Side-chain requirements for a minibinder against a Cytophagales DNA-binding protein

The site on this DNA-binding protein from Cytophagales posed a problem of mixed chemistry. Tryptophan, methionine and several leucines lay among acidic, basic and amide side chains, spread over helices and loops. A binder had to cover the greasy surface without cutting the polar groups off from both water and hydrogen-bond partners.

Target sequence: MLHLLKKAQTGVRTREDVYTEFKTLVNMSPLELENWLETKTSRTPGQDTCESELVIDKKISRKLIKILLKKKIMLTKGEYECMDTIVNHINQLYNHKPTNDILVSNWRYALMNLGHDPLKVLEN

Starting minibinder, 67 residues: SDEADAERLSPARLDQQIALDREAVEKLEAGGIDRDDGVYRFWKKKFDAALRVRARWRRQGRTAASQ

Modelled complex:
Amino acid sequence: MLHLLKKAQTGVRTREDVYTEFKTLVNMSPLELENWLETKTSRTPGQDTCESELVIDKKISRKLIKILLKKKIMLTKGEYECMDTIVNHINQLYNHKPTNDILVSNWRYALMNLGHDPLKVLEN
Amino acid sequence: SDEADAERLSPARLDQQIALDREAVEKLEAGGIDRDDGVYRFWKKKFDAALRVRARWRRQGRTAASQ
């Protein structure tokens, strides 16, 4: 996993590489993400203060929901570009992981805006 | 639904989820968050849903040790 994340940050990636990494990283369901984004918009305007690297364009989050609801064969070039952007943002945010207090951190919330909950309990 | 998501977990994983969500809710409450805040309501809703699933499973005899 770490090698794939580093490759995505630095790199030339095929659409298949982008899709594989996207499906690995985006672990929130469309419903869970929709519910989260509704609450995210009720906080500040979504452009947080002194943590500018954590700010996420809400248009990207809405496109993410659309992507999650599509079959892979129906994904467009623009949607693959969006997925690439999302993967890169998730990897970039891991460079700013707090050493403590991640449970209710803006870091966790920024990742959740991209469909990734770093504390999500998974079946395996 | 939040219950559907919780029901996908094993009983042991559901207990882990409940513990995490409880801690998030309690930390926000201790910090004095407005109970109408969207983030608080998001976590509270997930926590309450997971508790309902666990309560139902316990009535049905489904526990971490048996599942």

At the start, binder helix 3 lay against target W36, R108 and M112, helix 2 ran along the target loops bearing L103 and L122, and helix 1 approached target E32. All structures and binding effects described here, however plausible, were computed rather than measured. Each mutant was made from the best design so far, called the incumbent, and was judged against it.

The first mutant combined R8I in helix 1 with F42R in helix 3. R8 had only grazed target E123, whereas F42 had rested on target N35, W36 and M112. For this binder, the pair was predicted to hinder binding severely. No reliable bound arrangement emerged, and the starting design stayed. Placing a charged guanidinium group against tryptophan and methionine was the likelier cause, although the two mutations were not separated.

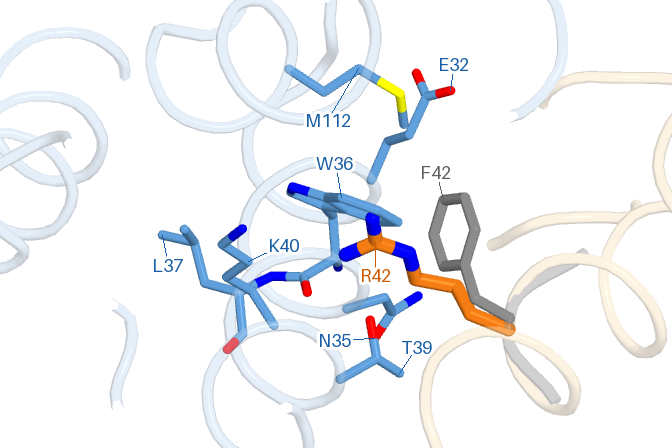
F42R, overlaid on the earlier design's pose near target N35, W36 and M112, with the old side chain gray, the new one orange and target residues blue. Here and below, any dashes link polar atoms that lie close in one sampled model; only those that persist from model to model count as bonds in the text.

G38D added a side chain in helix 3, where glycine had scarcely reached target T39. The computed result was tighter binding, and this mutant became the incumbent. D38 lay against T39 and hydrogen-bonded to the backbone of target K40, probably anchoring this part of the helix. Elsewhere, binder D2 gained a hydrogen bond to target N35, binder L20 met target L119, and binder D5 exchanged an unfavorable approach to target E32 for contact with L31. Binder R13 lost its hold on target L122.

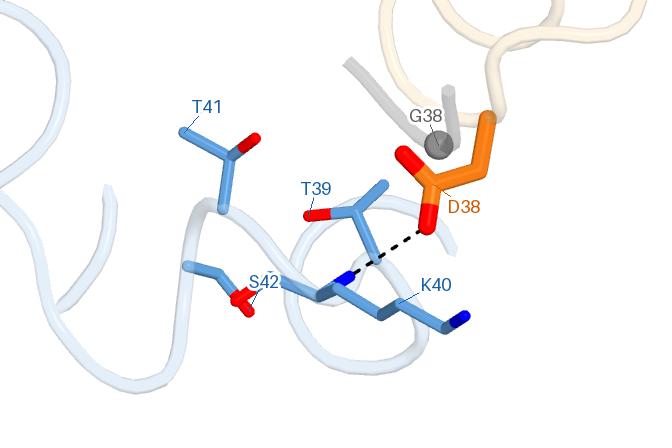
G38D beside target T39, K40, T41 and S42.

K27Q, D38H and K46R were tried together. K27 in helix 2 had formed a salt bridge with target D101, K46 in helix 3 had formed another with target E32, and D38 had held target T39 and K40. Of the two designs, the incumbent was by far the better predicted binder. The mutant could not be placed with confidence. Disturbing three polar anchors at once may have been too much, but none could be singled out.

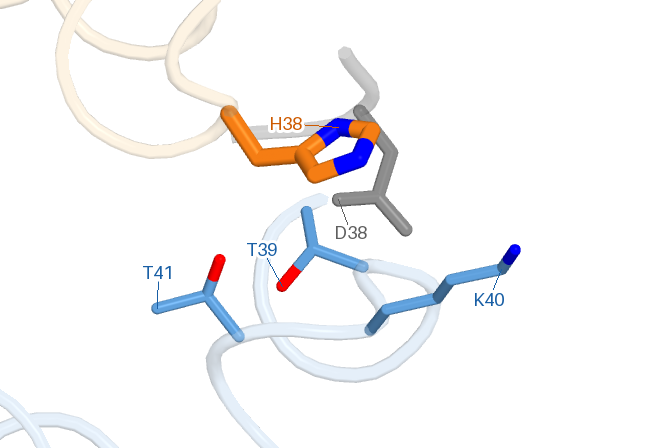
D38H with target T39, K40 and T41.

Another mutant paired K27L with F42Y. Besides bridging to target D101, the lysine had lain along target L103 and V104, while F42 had covered target N35, W36 and M112. Modelled binding trailed that of the incumbent. Y42 kept the ring's contacts and added a hydrogen bond to the backbone of target E32. L27 kept the nonpolar contacts but gave up the salt bridge, a plausible source of the loss. Binder D2 also lost its bond to target N35, and a cost from the tyrosine could not be excluded.

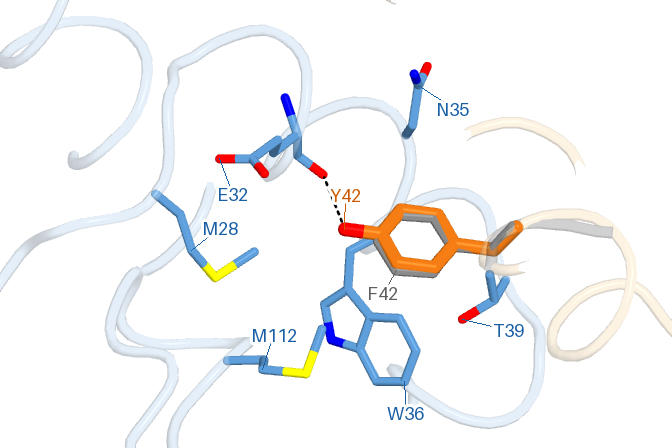
F42Y among target E32, N35, W36 and M112.

F42L, on its own, replaced the ring on target N35, W36 and M112 with a branched aliphatic group. It was predicted to hinder binding greatly, and no convincing complex was found. Hydrophobicity alone appeared insufficient here, probably because leucine lacked the reach and broad, flat face with which phenylalanine covered the patch.

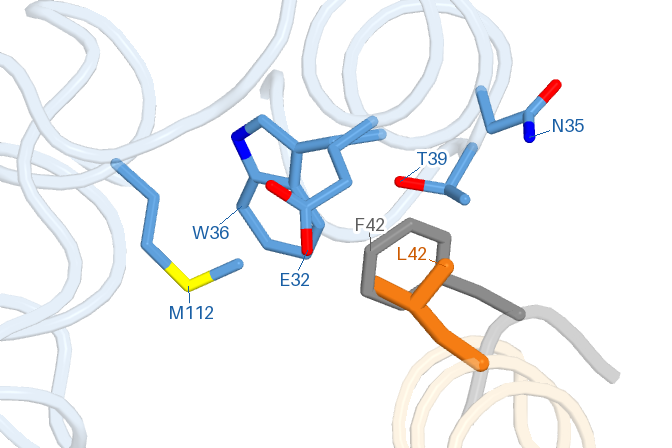
F42L near target N35, W36 and M112.

F42A cut the same side chain, which had spanned target N35, W36 and M112, down to a methyl group. The calculation gave much weaker binding, again without a dependable placement. Together with the leucine result, this suggested that the whole interface relied on having this patch well filled.

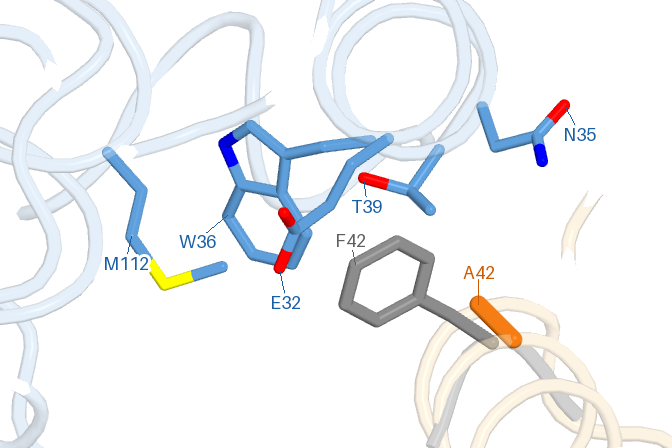
F42A, overlaid on the earlier design's pose, with target N35, W36 and M112.

D5H and K27R came next. In helix 1, D5 had hydrogen-bonded to target S29 and touched L31, while K27 had paired with target D101. Between mutant and incumbent, the prediction favored the incumbent. Yet H5 kept its partners and added a hydrogen bond to target E32, and R27 preserved the salt bridge. Binder V39 lost contact with target W36, but helix 3 gained contacts with target T39 and T41. The contacts did not readily explain the decline.

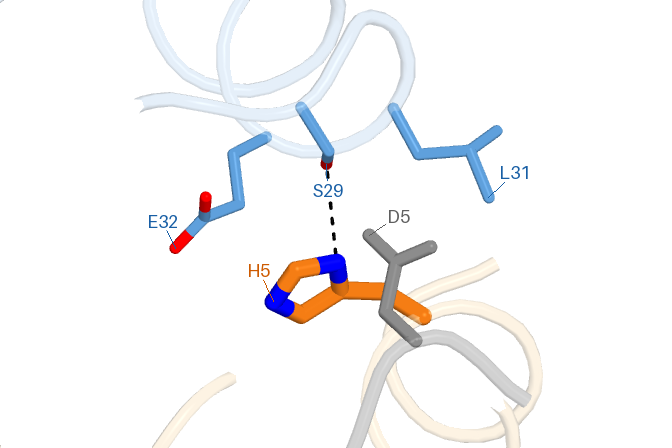
D5H beside target S29, L31 and E32.

L28I, D38G and W43F altered helices 2 and 3 together. L28 had touched target V104, D38 had held target T39 and K40, and W43 had leaned on target R108 and M112. Predicted binding fell short of the incumbent's. I28 and F43 retained the old partners, whereas G38 lost the backbone hydrogen bond and most of the contact with T39. Undoing the earlier gain at position 38 was the simplest explanation, leaving the other two mutations unjudged.

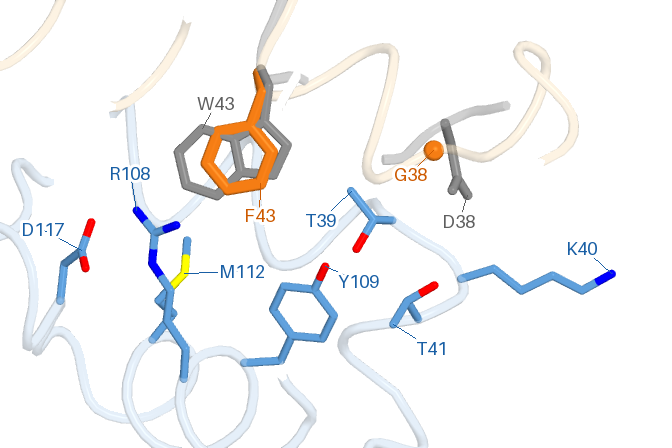
W43F and D38G with target T39, K40, R108 and M112.

D2V, D5E and E23Y changed three acidic residues. In helix 1, D2 and D5 had hydrogen-bonded to target N35 and S29 respectively, and in helix 2, E23 had rested on target L103. The combination was expected to hinder binding badly, and its position on the target was uncertain. A valine side chain could not supply the bond to N35, and the longer glutamate may have fitted poorly at S29, but the bulky tyrosine could also have contributed.

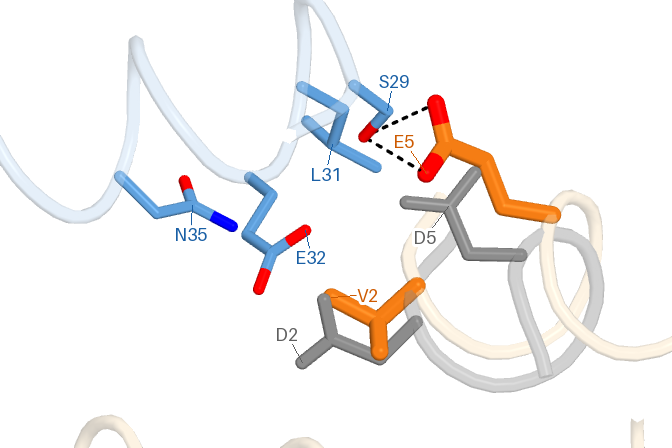
D5E and D2V near target S29, L31, E32 and N35.

D2E was then combined with W43F. D2 had bonded to target N35, and W43 had lain against target R108 and M112. Computed binding was tighter, and both mutations passed into the new incumbent. E2 kept the hydrogen bond, F43 contacted target R108 and Y109, and the neighboring binder F42 gained contact with target E32. The smaller ring may have seated helix 3 better, or the longer acid may have reached N35 more comfortably; neither mutation was tested alone.

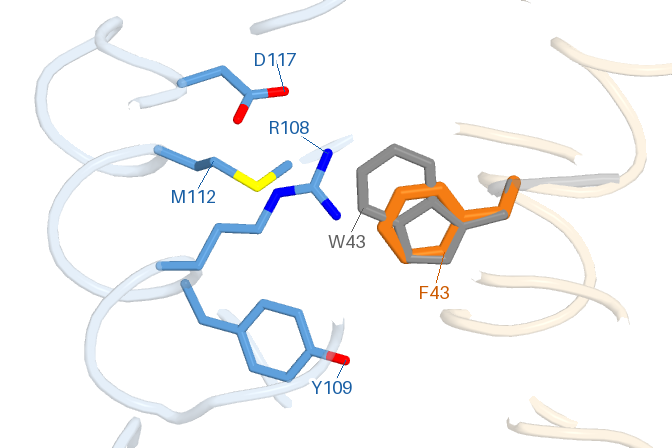
W43F among target R108, Y109, M112 and D117.

F43L removed the ring that now lay on target R108 and Y109. Of the two designs, the incumbent was predicted to bind far better. L43 only brushed R108 and no longer reached Y109, while binder Q16 lost a hydrogen bond to the backbone of target K120. An aromatic face can lie favorably against both arginine and tyrosine, which probably explained why leucine was such a poor substitute.

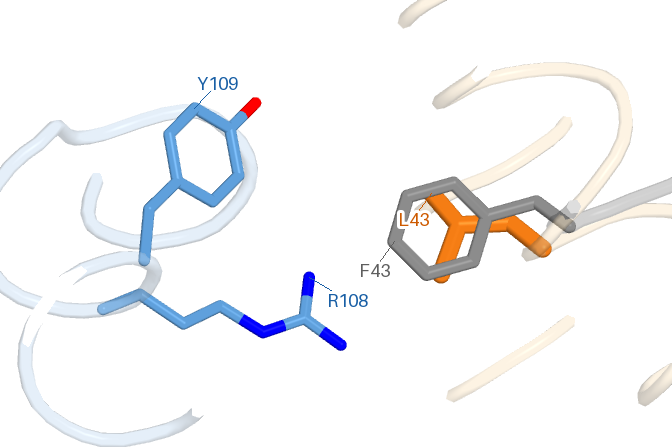
F43L beside target R108 and Y109.

E2S shortened the helix 1 side chain that had hydrogen-bonded to target N35. Modelled binding lagged behind the incumbent's. Serine made no lasting contact, and binder D5 lost target S29 and L31 while coming close to the like charge of E32. The bond from position 2 therefore seemed to help hold helix 1 in a useful position.

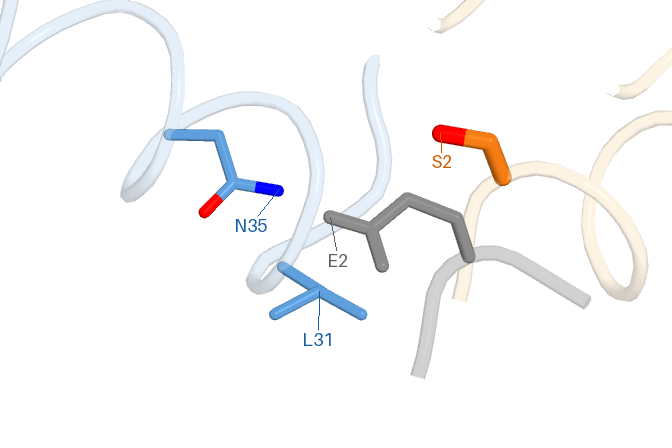
E2S with target L31 and N35.

E2D, D38G and A64S were made together. E2 had bonded to target N35 and D38 to the target K40 backbone, while A64, in a binder loop, had no persistent partner. The set was predicted to hinder binding. D2 still reached N35 and S64 remained unengaged, but G38 again lost its anchor. Contacts from binder Q16 to target K120 and from binder F43 to target Y109 also lapsed. The glycine was the leading suspect, given the earlier single mutation there.

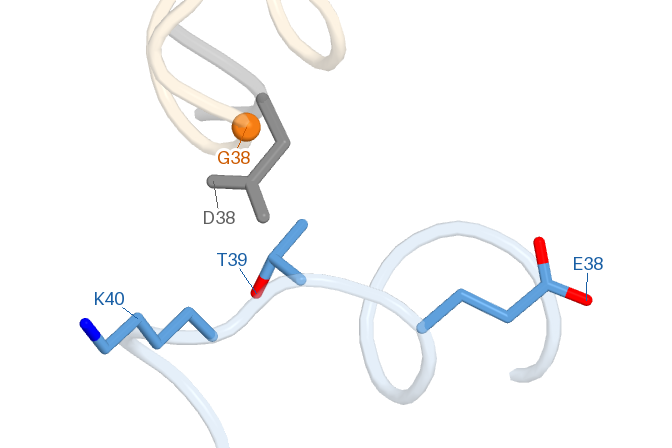
D38G near target E38, T39 and K40.

V39L enlarged a helix 3 residue that had touched target W36, T39 and T41. Computed binding was essentially unaltered, and valine was retained. L39 kept W36 and T41 and traded target T39 for Y109, while binder F42 picked up T39. The position apparently had room for either aliphatic side chain, with little to gain from the extra carbon.

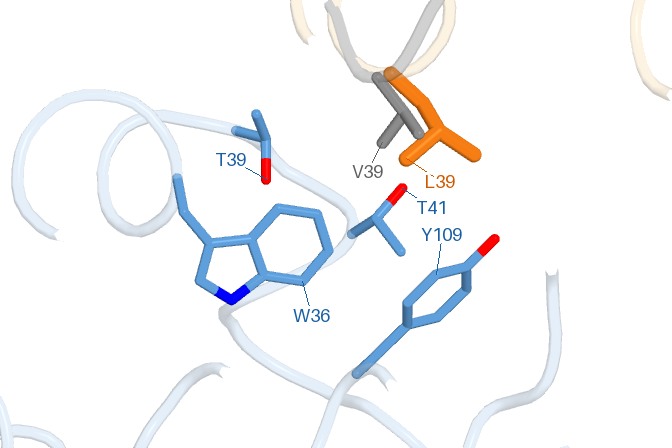
V39L among target W36, T39, T41 and Y109.

R13N, E23Q and A24T all fell in helix 2. R13 had hydrogen-bonded to the backbone of target K120, and both E23 and A24 had touched target L103. Here the better predicted binder was the mutant, which became the incumbent with all three mutations. N13 made no regular contact, Q23 stayed on L103, and T24 formed a hydrogen bond to target R108. Binder F43 also gained target M112. Offering a hydroxyl to the arginine was a plausible benefit, though its share was not isolated.

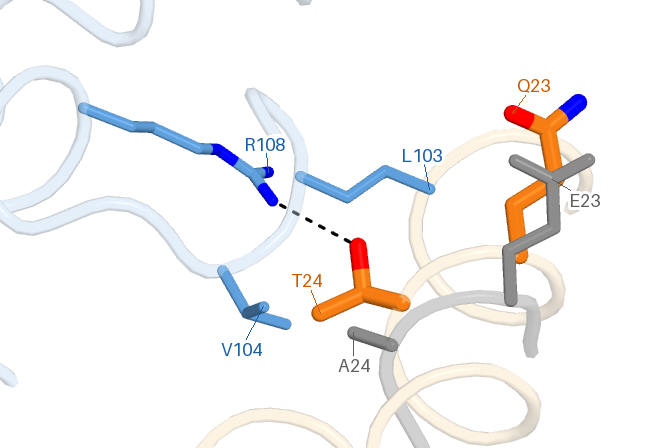
A24T and E23Q beside target L103, V104 and R108.

D38N removed the charge from the residue holding target T39 and the K40 backbone while preserving its shape. Predicted binding resembled that of the incumbent, so aspartate stayed. N38 still lay on T39 but hydrogen-bonded to target S42 instead, and binder F43 gained contact with target W36. A compact hydrogen-bonding group appeared to matter more here than a negative charge.

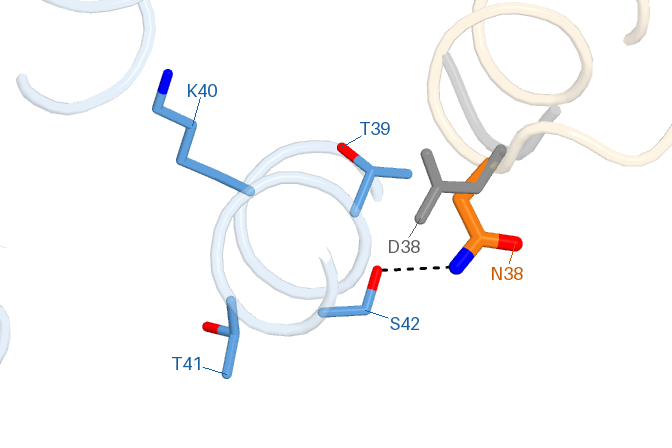
D38N with target T39, K40, T41 and S42.

L28G and D38F replaced the leucine on target V104 and the aspartate on target T39 and K40. For this binder, the pair was predicted to hinder binding sharply. Neither new residue kept a stable contact, the binder shifted on the target, and binder K46 no longer lay against target E32. Glycine removed a nonpolar contact and may have loosened helix 2, while the phenyl ring could not replace aspartate's hydrogen bond. Either could have prompted the shift.

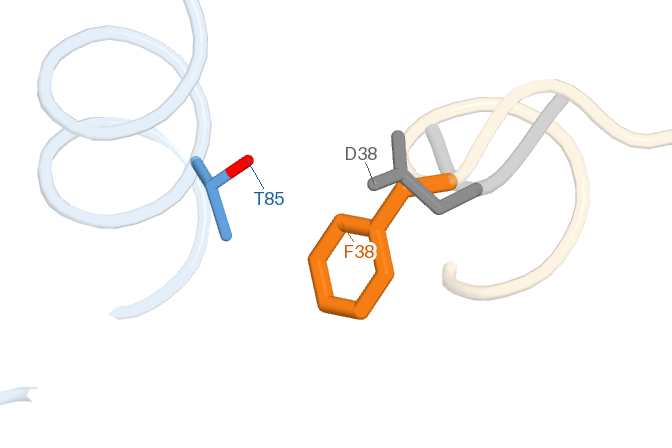
D38F near target T85, with the old binder overlaid on the new pose.

F42N and F43M replaced the two adjacent rings in helix 3. F42 had covered target E32, N35, W36 and M112, and F43 had lain against target R108, Y109 and M112. Computed binding was far weaker than the incumbent's, and no trustworthy bound arrangement was obtained. The small, polar asparagine probably left the greasy patch uncovered, and the flexible methionine offered no aromatic face to R108 and Y109. This agreed with the earlier single mutations at both positions, although the loss could not be divided between the two.

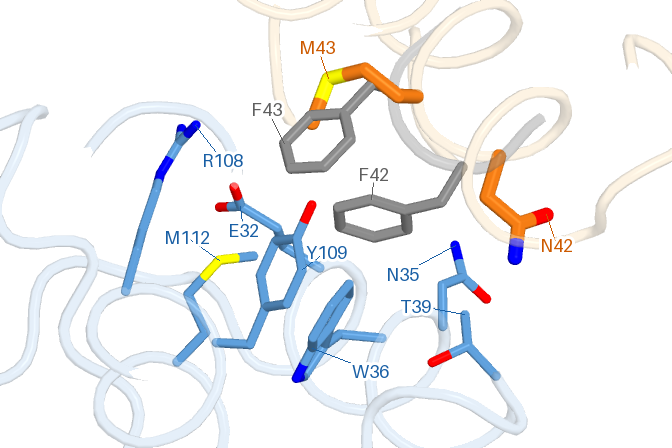
F42N and F43M, overlaid on the earlier design's pose, near target E32, N35, W36, R108, Y109 and M112.

L20F put a ring in helix 2 where leucine had rested on target L119 and K120. Of the two designs, the incumbent was the better binder in the model. F20 kept both partners and also reached target L122, so the contacts alone did not account for the decline. The rigid ring may simply have fitted this loop less comfortably.

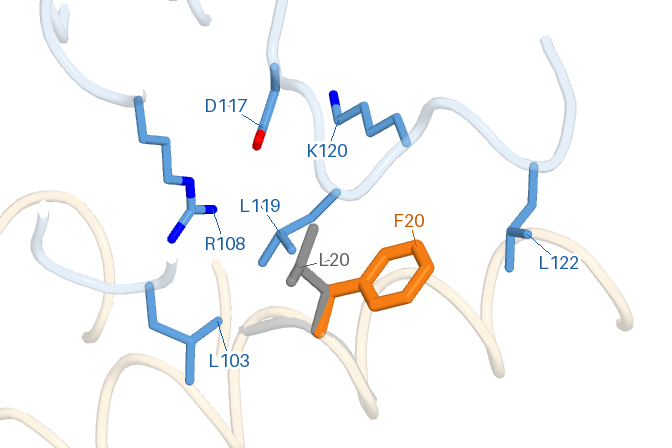
L20F among target L119, K120 and L122.

The best design overall was thus the incumbent established by R13N, E23Q and A24T, which also carried G38D, D2E and W43F. It was predicted to bind far better than the starting design, with a confidently modelled interface.

Final sequence: SEEADAERLSPANLDQQIALDRQTVEKLEAGGIDRDDDVYRFFKKKFDAALRVRARWRRQGRTAASQ

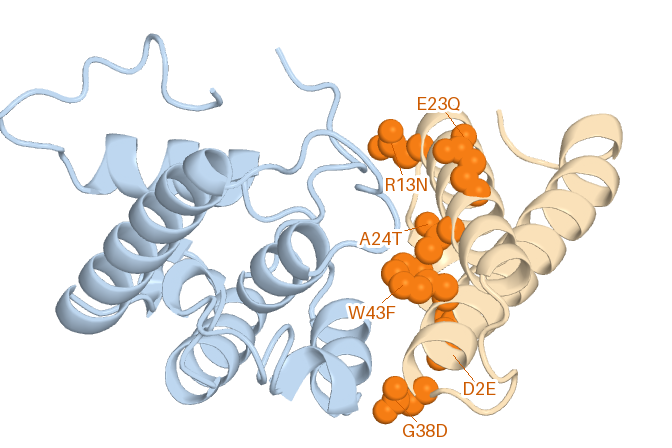
The whole final complex, with the target pale blue, the binder pale orange and the side chains that differ from the start as orange spheres.

Taken together, the predictions favored an interface built around two aromatic residues in binder helix 3: F42 on target E32, N35, W36 and M112, and F43 on target R108, Y109 and M112. Nearby, they favored a short polar side chain, aspartate or asparagine, at binder position 38, and accepted valine or leucine at 39. In helix 1, the preferred arrangement had an acid at position 2 long enough to bond with target N35, alongside binder D5 on target S29.

In helix 2, the predictions preferred leucine to phenylalanine at position 20. The best design also placed binder T24 against target R108 and binder L28 against target V104, and kept salt bridges from binder K27 and K46 to target D101 and E32. Support for those four positions was less direct, since they changed only alongside other mutations. The clearest things to avoid, as modelled, were leucine in place of either central ring, alanine at 42, glycine at 38 and serine at 2. Added contacts alone did not ensure better predicted binding, which was strongest with two well-seated rings surrounded by polar side chains able to reach their partners.